# A Nanobody Facing SecB: One Interface, Edit by Edit

A lysine close to the C-terminal end of the target stands out at this site: it is long, flexible and positively charged, with nonpolar and polar neighbors around it. It belongs to SecB, a bacterial preprotein translocase subunit, here from Eubacteriales. The binder is a nanobody. Every structure and every outcome below comes from computation, not from a laboratory measurement.

Target sequence: MEQDKELYNEFIKTVELQDIVLGELEIRRAKAPLSGTLSFDLSPNFTLTERTEDRLTATAEFDLKVHEGNNEEVFTINAKFIIKYTFSKDVKVTEEIEERFLKTNVPVNSWPYGRELISSLTTRMGYPSLVIGTFKVF

Starting nanobody sequence: QVQLQESGGGLVQPGGSLRLSCAASGSITNINILGWYRQVPGKERELVATITRGGWLQFADSARGRFTISRGNAKNTVYLQMNNLKPEDTAVYYCWSEVYLDGYVDTWGQGTQVTVSS

Modelled complex:
Amino acid sequence: MEQDKELYNEFIKTVELQDIVLGELEIRRAKAPLSGTLSFDLSPNFTLTERTEDRLTATAEFDLKVHEGNNEEVFTINAKFIIKYTFSKDVKVTEEIEERFLKTNVPVNSWPYGRELISSLTTRMGYPSLVIGTFKVF
Amino acid sequence: QVQLQESGGGLVQPGGSLRLSCAASGSITNINILGWYRQVPGKERELVATITRGGWLQFADSARGRFTISRGNAKNTVYLQMNNLKPEDTAVYYCWSEVYLDGYVDTWGQGTQVTVSS
């Protein structure tokens, strides 16, 4: 545990975030709402899509589904961001380090992009802005 | 600074109903999200229902269809109407807010006990 934290810290000291770009965006409208009351479900997913000796690419998926009060789908937004990092060739990246990175740094780095996009898209679609909460670790 | 005060908890029979209230005070215009979490002893707090500034609702699967959430006219009070209560709904219910002050921070109420007798 102390050794795992030290190994992770050695890795993180060498990590540089190089780019975050929107890779895919799909918006599907099923119906216009008849009431003014909408609910949403957000399903984030973070995956490693490529790793080399000194580069790591992750995908952050934000899957938003919106319903009205009888669970009828109103619209969906699916957005995938591509996040590229570099790190030192001198650091060994284990599966444990990768898993922790995907559960911590990748969400922290990408969440503001998903939050901003959902806010701007819901506004552009004619709804009150949906500002999702910040990324939480309990 | 935002302060949250819950009320409305208590003992109820299975199938019964309770209405929880949470009053927010202080810098209430900085509230982004307001709502309810619950905690069973020995487990993590879990989302029950929330409402955003724009009026968007979010529910846990266990609450959908049985619980409703609404804001009062002044938007400094949130209500959780819990219907068809089950023994597994027994928990401490916390009013919760996400507030923008110097960054986004969580603010929690003291909690109110809901007990559904078996």
């Amino acid at each position: 545990m102390e050794q795992d934290k030290e190994l992770y810290n050695e890795f993180i000291k060498t990590v540089e975030l190089q780019d975050i770009v929107l890779g895919e965006l799909e918006i599907r409208r099923a119906k216009a709402p008849l009431s003014g009351t909408l609910s949403f479900d957000l399903s984030p997913n973070f995956t490693l899509t490529e790793r080399t000796e000194d580069r790591l690419t992750a995908t952050a998926e934000f899957d938003l589904k919106v319903h009205e009060g009888n669970n009828e789908e109103v619209f969906t937004i699916n957005a995938k961001f591509i996040i590229k990092y570099t790190f030192s060739k001198d650091v060994k990246v284990t599966e444990e380090i990768e898993e922790r990175f995907l559960k911590t740094n990748v969400p922290v780095n990408s969440w503001p992009y998903g939050r901003e996009l959902i806010s701007s898209l819901t506004t552009r679609m004619g709804y009150p802005s949906l500002v999702i909460g910040t990324f939480k670790v309990f | 600074q935002v302060q949250l005060q819950e009320s409305g908890g208590g003992l109820v029979q299975p199938g019964g109903s309770l209405r929880l209230s949470c009053a927010a005070s202080g810098s209430i215009t900085n509230i982004n999200i307001l709502g309810w979490y619950r905690q069973v002893p020995g487990k993590e707090r879990e989302l029950v229902a929330t409402i955003t500034r724009g009026g968007w609702l979010q529910f846990a699967d266990s609450a959908r269809g049985r619980f409703t959430i609404s804001r009062g006219n002044a938007k400094n009070t949130v209500y959780l109407q819990m219907n068809n209560l089950k023994p597994e709904d027994t928990a401490v219910y916390y009013c919760w807010s996400e507030v923008y002050l110097d960054g986004y921070v969580d603010t929690w109420g003291q909690g109110t006990q809901v007990t559904v007798s078996s």

Residues are counted straight along each chain, not by an antibody numbering scheme. The lysine is Lys136. In the starting model, the binder's Trp96, Glu98 and Asp106, all in CDR3, gather around it. Elsewhere, CDR2 lies along target strand residues such as Leu38 and Phe40, and the binder's framework residue Arg64 forms a salt bridge with the target's Asp41.

## 1. Position 96

Q: The first candidate puts tyrosine in place of Trp96, in CDR3. How does it compare with the starting design?

A: It outperforms the start in silico and becomes the current lead. Trp96 rests against the target's Lys136; Tyr96 does too, and adds a hydrogen bond to it. A polar hydroxyl on an aromatic ring plausibly suits a lysine. Elsewhere, the binder's Asn32 gains a hydrogen bond to the backbone of target Val131, while Asp106 loses its salt bridge with Lys136.

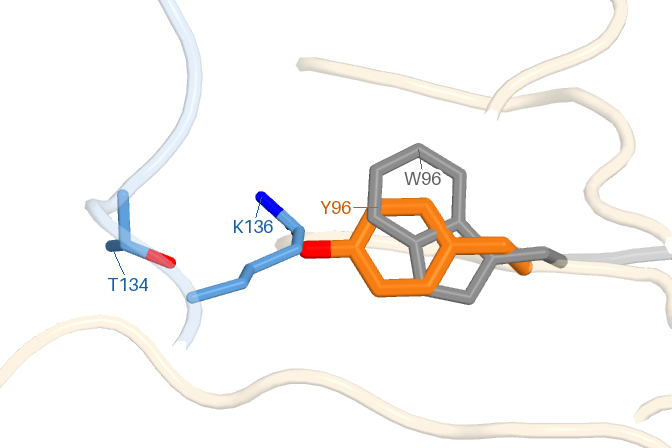
Close-up of tyrosine in place of Trp96, with the old side chain gray, the new one orange, and the target's Thr134 and Lys136 blue. The close-ups each come from a single predicted structure, whose polar contacts are dashed; the discussion ignores those that don't recur across predictions.

## 2. Positions 96 and 100

Q: Two CDR3 edits arrive together: arginine in place of Tyr96 and phenylalanine in place of Tyr100. Does the pair help?

A: Predicted binding is far weaker, so the current lead stays. Arg96 brings a positive charge close to the target's Lys136, where Tyr96 had a hydrogen bond, and repulsion is a likely part of the cost. Phe100 touches target Val131 just as Tyr100 did. The binder's Tyr37, Glu44 and Arg45 also lose contact with target Phe138. The pair was tested only as a unit, so the blame cannot be divided with certainty.

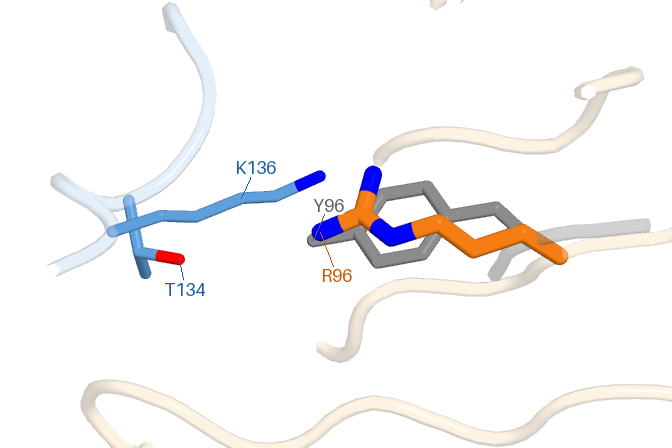
Close-up of arginine in place of Tyr96, with the target's Thr134 and Lys136.

## 3. Position 59

Q: This candidate has tyrosine in place of Phe59, near the end of CDR2. What does the added hydroxyl do?

A: Almost nothing: predicted binding is about the same, and the lead is unchanged. Phe59 only grazes the target's Phe40 and Asp41, and Tyr59 only grazes Asp41. A side chain this marginal to the interface probably has little to gain or lose.

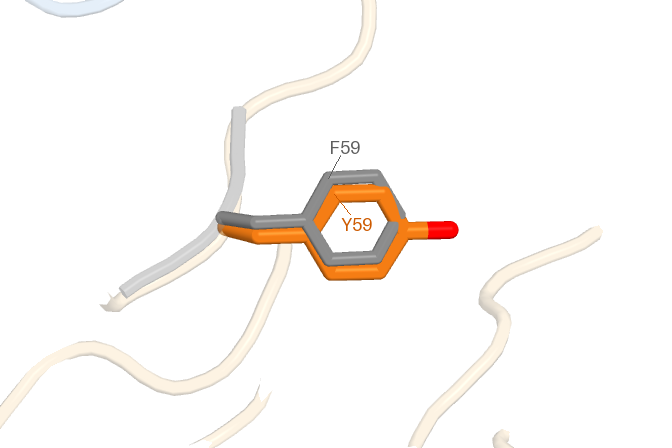
Close-up of tyrosine in place of Phe59, with no target residue close enough to be drawn.

## 4. Position 57

Q: Valine in place of Leu57, in CDR2, shortens a nonpolar side chain. Is that a fair exchange?

A: The edit is expected to hurt, and the lead stays. Yet the listed contacts are identical: both residues lie against the target's Thr37 and Ser39, and both keep backbone-to-backbone hydrogen bonds with Leu38 and Phe40. The contacts therefore don't explain the drop; valine's smaller size may simply fill the space less well.

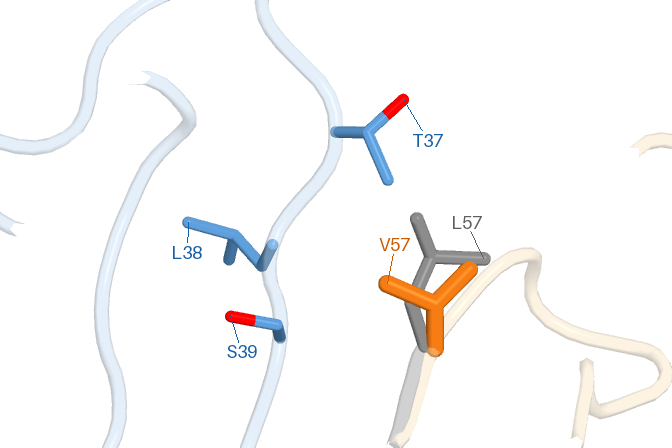
Close-up of valine in place of Leu57, with the target's Thr37, Leu38 and Ser39.

## 5. Position 98

Q: Serine in place of Glu98, in CDR3, removes a negative charge. How much does that matter?

A: Predicted binding is about the same, so the lead is kept. That is striking, because Glu98 forms salt bridges with the target's Arg115 and Lys136, touches Gly133 and Thr134, and hydrogen-bonds to the backbone of Thr134, whereas Ser98 has no steady contact. Other changes may compensate: the binder's Tyr104 reaches Val131, Asp106 hydrogen-bonds to Thr134, and Trp108 meets Lys136, although Glu44 loses Phe138.

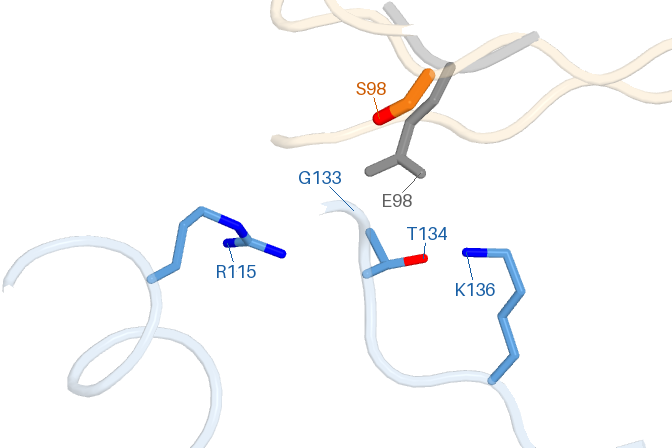
Close-up of serine in place of Glu98, with the target's Arg115, Gly133, Thr134 and Lys136.

## 6. Position 104

Q: Methionine in place of Tyr104, in CDR3, swaps an aromatic ring for a flexible nonpolar chain. What follows?

A: No clear change is predicted, and the lead stays. Tyr104 lies against the target's Arg115 and Thr134; Met104 keeps only Thr134. The contact with Arg115 seems to contribute little here.

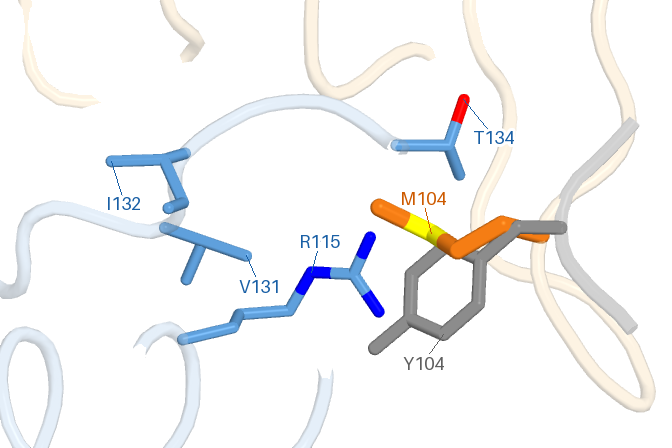
Close-up of methionine in place of Tyr104, with the target's Arg115, Val131, Ile132 and Thr134.

## 7. Position 56

Q: The next candidate has tyrosine in place of Trp56, in CDR2. Which aromatic does the model prefer?

A: Tyrosine: it outperforms the current lead in silico and is carried forward alongside Tyr96. Both residues touch the target's Leu38, Phe40, Val66 and Leu130 and hydrogen-bond to the backbone of Pro128. Tyr56 also rests on Pro128 itself, but gives up Phe75, Thr122 and Tyr127. Since the list of contacts shrinks, it doesn't account for the gain; a smaller aromatic may fit more comfortably.

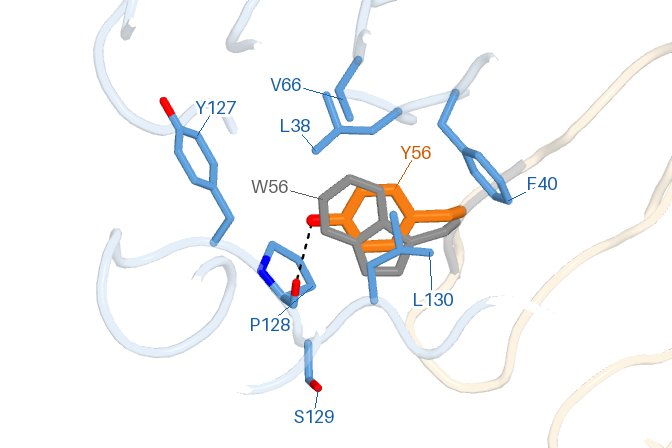
Close-up of tyrosine in place of Trp56, with the target's Leu38, Phe40, Val66, Tyr127, Pro128, Ser129 and Leu130.

## 8. Positions 33 and 52

Q: Two edits add nonpolar bulk: phenylalanine in place of Ile33, in CDR1, and leucine in place of Thr52, in CDR2. Does the extra bulk pay?

A: The pair underperforms badly in silico, and the lead stays. Phe33 touches the target's Gly133, as Ile33 did. Leu52 settles against Phe40 and Leu130, where Thr52 made only slight contact with them and with Val131. Nothing in these contacts explains so large a loss. Crowding from the added bulk is one possibility, but neither edit was tried alone.

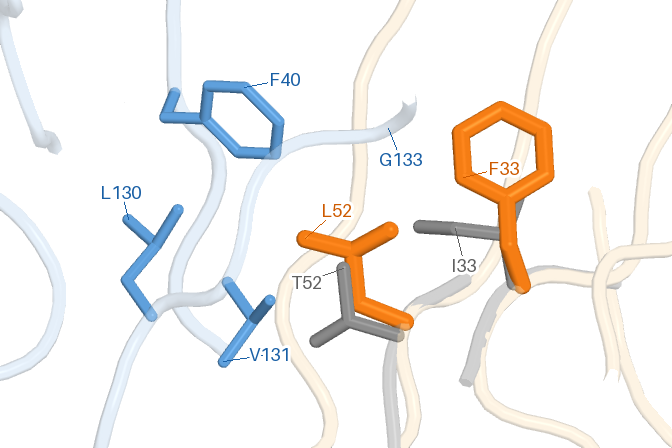
Close-up of leucine in place of Thr52 and phenylalanine in place of Ile33, with the target's Phe40, Leu130, Val131 and Gly133.

## 9. Position 104 again

Q: Now isoleucine stands in place of Tyr104. Does a branched, nonpolar side chain behave differently?

A: Not noticeably: predicted binding is about the same, and the lead holds. Ile104 keeps the target's Thr134 and drops Arg115, as Met104 did, while the binder's Tyr100 picks up Val131. The position again looks tolerant.

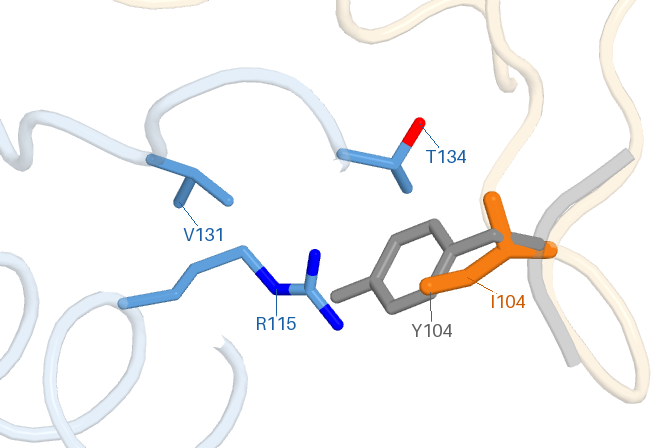
Close-up of isoleucine in place of Tyr104, with the target's Arg115, Val131 and Thr134.

## 10. Positions 56 and 96

Q: Proline in place of Tyr56 is paired with aspartate in place of Tyr96. What becomes of the two loops?

A: Predicted binding is far weaker, and the lead stays. The model cannot place this variant reliably, so its new contacts are unknown. What is at stake is clear from the lead: Tyr56 sits among Leu38, Phe40, Val66, Pro128 and Leu130 of the target, and Tyr96 engages Lys136. Both edits remove an aromatic ring, a plausible cost, but their shares can't be separated.

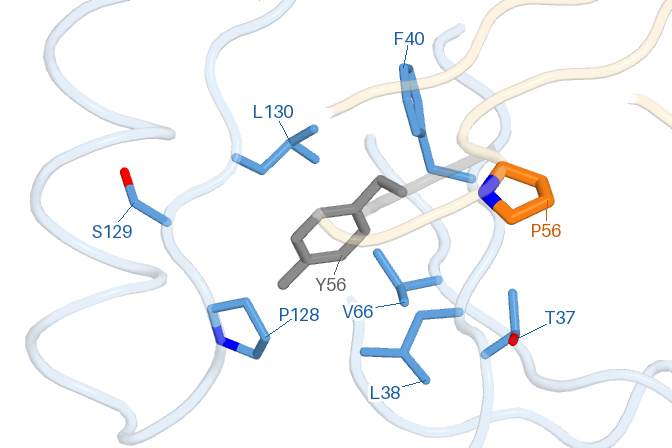
Close-up of proline in place of Tyr56, laid onto the earlier design's pose, with the target's Thr37, Leu38, Phe40, Val66, Pro128, Ser129 and Leu130.

## 11. Positions 57 and 58

Q: Tryptophan in place of Leu57 and valine in place of Gln58 alter neighbors in CDR2. Can the strand contacts absorb this?

A: The pair is expected to hurt severely, so the lead remains. No trustworthy placement emerges to show why. In the lead, Leu57 touches the target's Thr37 and Ser39 and pairs by backbone with Leu38 and Phe40, while Gln58 lies on Phe40. Tryptophan's size may be too much here, though valine at 58 could share the blame.

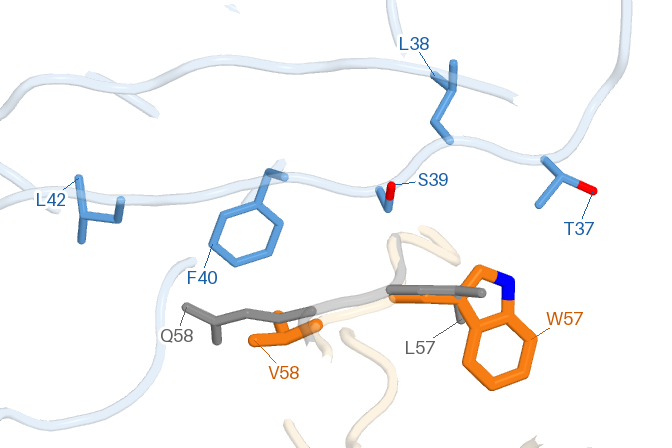
Close-up of tryptophan in place of Leu57 and valine in place of Gln58, with the target's Thr37, Leu38, Ser39, Phe40 and Leu42.

## 12. Position 57, retested

Q: Valine in place of Leu57 returns, this time with Tyr56 beside it. Does the new neighbor change the verdict?

A: No. Predicted binding is weaker again, and the lead stays. Val57 keeps the same contacts with Thr37 and Ser39 and the same backbone bonds to Leu38 and Phe40. The binder's Tyr37 does lose the target's Phe138, but valine's smaller size remains only a tentative explanation.

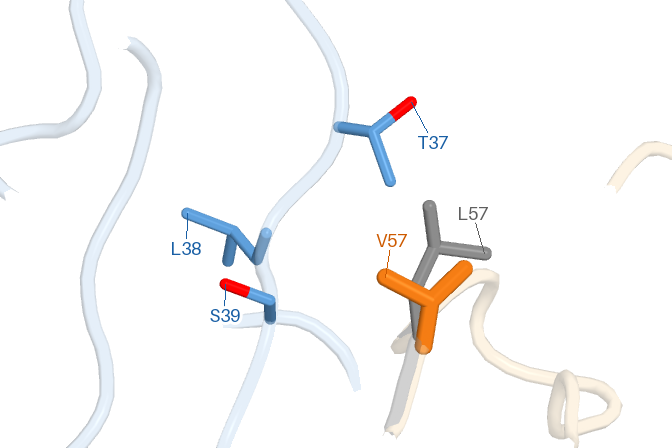
Close-up of valine in place of Leu57, with the target's Thr37, Leu38 and Ser39.

## 13. Positions 56 and 96 again

Q: Here aspartate is in place of Tyr56 and isoleucine in place of Tyr96. Does this pairing fare any better against the lead?

A: It underperforms by a wide margin in silico and is not carried forward. Again there is no dependable pose to read. A charged Asp56 would be poorly matched to the largely nonpolar surroundings of Tyr56, and Ile96 cannot make tyrosine's side-chain hydrogen bond to Lys136. Which loss matters more is unresolved.

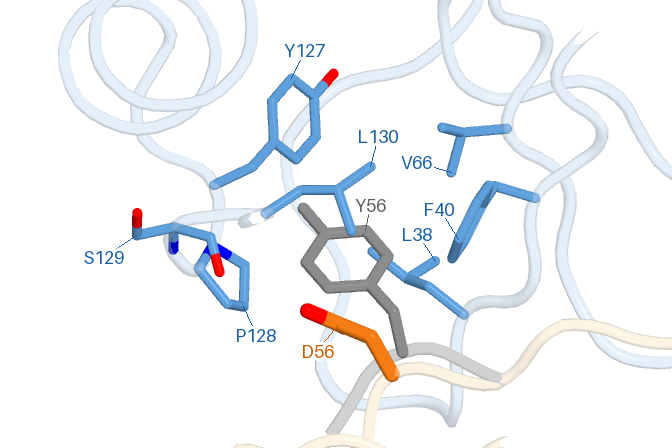
Close-up of aspartate in place of Tyr56, laid onto the earlier design's pose, with the target's Leu38, Phe40, Val66, Tyr127, Pro128, Ser129 and Leu130.

## 14. Positions 96 and 104

Q: Arginine in place of Tyr96 comes back, now with phenylalanine in place of Tyr104. What does the model say?

A: Predicted binding is far weaker, and the lead stands. Phe104 retains contact with the target's Arg115 and Thr134. Arg96 gains a hydrogen bond to Thr134 but again sits near the like-charged Lys136, even as the binder's Asp106 forms a salt bridge with that lysine. Suspicion falls on the arginine, though this pair does not isolate it.

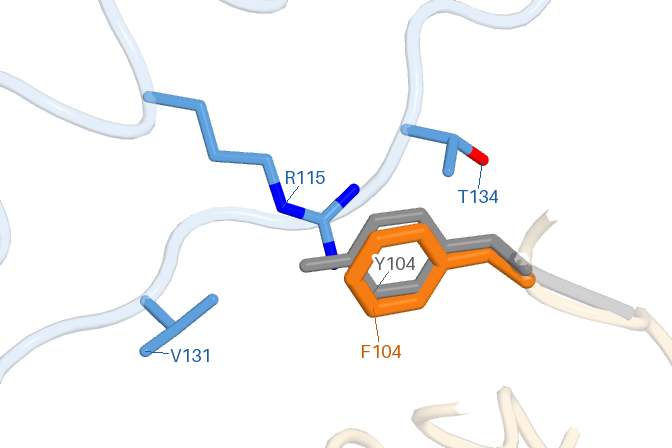
Close-up of phenylalanine in place of Tyr104, with the target's Arg115, Val131 and Thr134.

## 15. Position 106

Q: Glutamate in place of Asp106, in CDR3, keeps the charge and lengthens the side chain. Is the extra reach useful?

A: It makes no clear difference to predicted binding, and the lead is retained. Asp106 has only slight contact with the target's Thr134 and Lys136; Glu106 hydrogen-bonds to Thr134. That one added bond apparently brings no net gain.

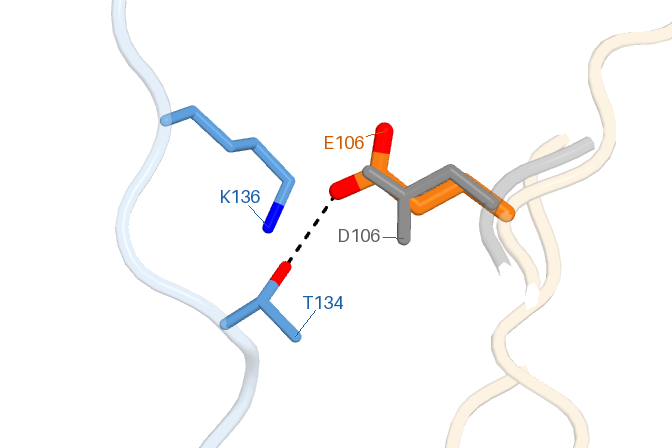
Close-up of glutamate in place of Asp106, with the target's Thr134 and Lys136.

## 16. Position 98 again

Q: Tryptophan in place of Glu98 trades a charge for a large aromatic. Does broader contact win out?

A: It is expected to hurt greatly, and the lead stays. Trp98 covers the target's Arg115, Val131, Gly133 and Thr134, but loses the salt bridge with Arg115 and the hydrogen bond to the backbone of Thr134. The binder's Asn32 lets go of Val131 and Tyr104 of Arg115, while Asp106 gains a hydrogen bond to Thr134. Because Ser98 was tolerated, tryptophan's bulk is a likelier culprit than the missing charge.

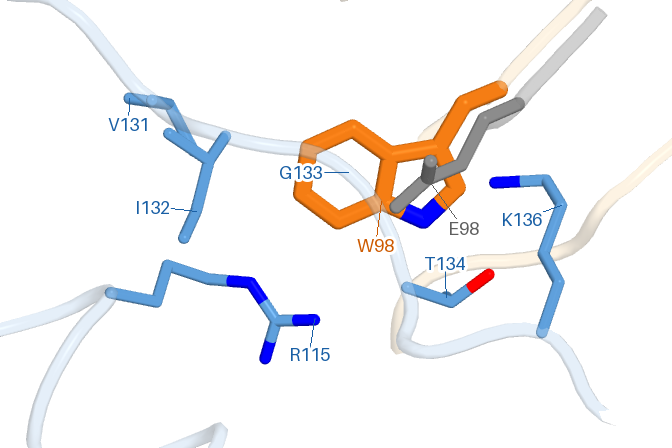
Close-up of tryptophan in place of Glu98, with the target's Arg115, Val131, Ile132, Gly133, Thr134 and Lys136.

## 17. Positions 54 and 100

Q: Two acidic residues enter at once: glutamate in place of Gly54, in CDR2, and aspartate in place of Tyr100, in CDR3. Do they earn their place?

A: Yes, predicted binding is stronger, and both edits join the lead. Glu54 rests against the target's Pro128 and Ser129, which Gly54 only brushed; a longer side chain can reach further. Position 100 has no steady target contact before or after. Some contacts disappear: Asn32 loses its hydrogen bond to the backbone of Val131, and Glu98 no longer touches Gly133 or Thr134 closely, though its hydrogen bond to the backbone of Thr134 remains. The gain belongs to the pair, not to either edit alone.

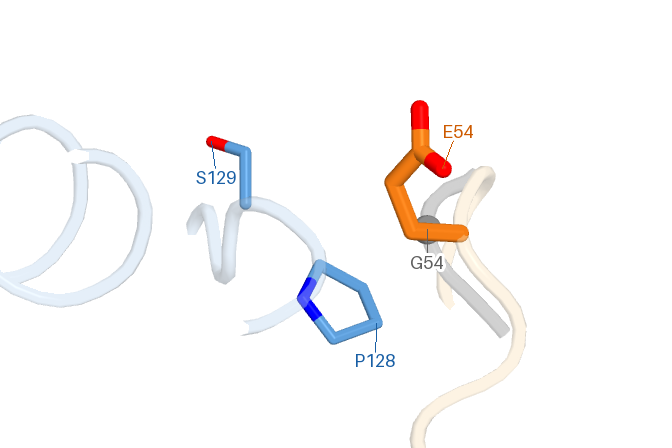
Close-up of glutamate in place of Gly54, with the target's Pro128 and Ser129.

## The resulting design

The last candidate is the overall best. It carries Tyr96, Tyr56, Glu54 and Asp100, and its predicted binding is far stronger than the start's.

Final nanobody sequence: QVQLQESGGGLVQPGGSLRLSCAASGSITNINILGWYRQVPGKERELVATITREGYLQFADSARGRFTISRGNAKNTVYLQMNNLKPEDTAVYYCYSEVDLDGYVDTWGQGTQVTVSS

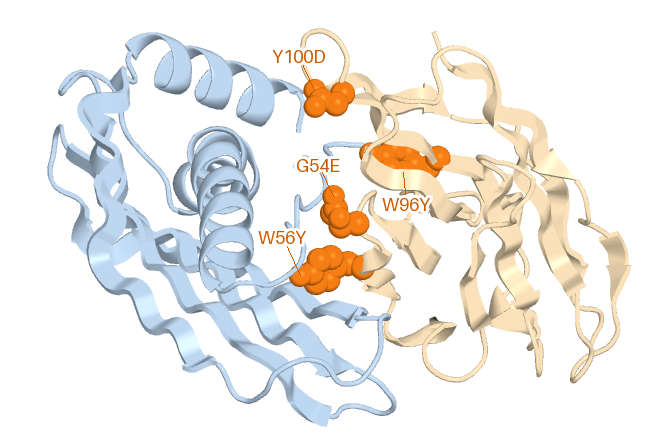
The whole final complex, with the target pale blue, the binder pale orange, and the side chains that differ from the start shown as orange spheres.

## What this target wants from a binder

The predictions favor a CDR2 that lies along the target's Leu38 and Phe40. Position 56 wants an aromatic, with tyrosine preferred to tryptophan; proline and aspartate appeared only in failing pairs that also changed position 96. Position 57 wants leucine: valine lost ground twice, and tryptophan failed alongside Val58. At 54, glutamate is promising, but its benefit is tied to Asp100.

Facing Lys136, tyrosine at 96 is favored over tryptophan. Arginine there is best avoided, since both pairs containing it fell far behind, though neither isolates it. Position 98 accepts glutamate or serine but not bulky tryptophan. Position 104 tolerates methionine and isoleucine, position 106 either acid, and position 59 either phenylalanine or tyrosine. Adding bulk at 33 and 52 together is also best avoided.

The final model also keeps the binder's Arg64 paired with Asp41, and Tyr37, Arg45 and Trp108 against Phe138. None of these four was edited, so their importance remains untested.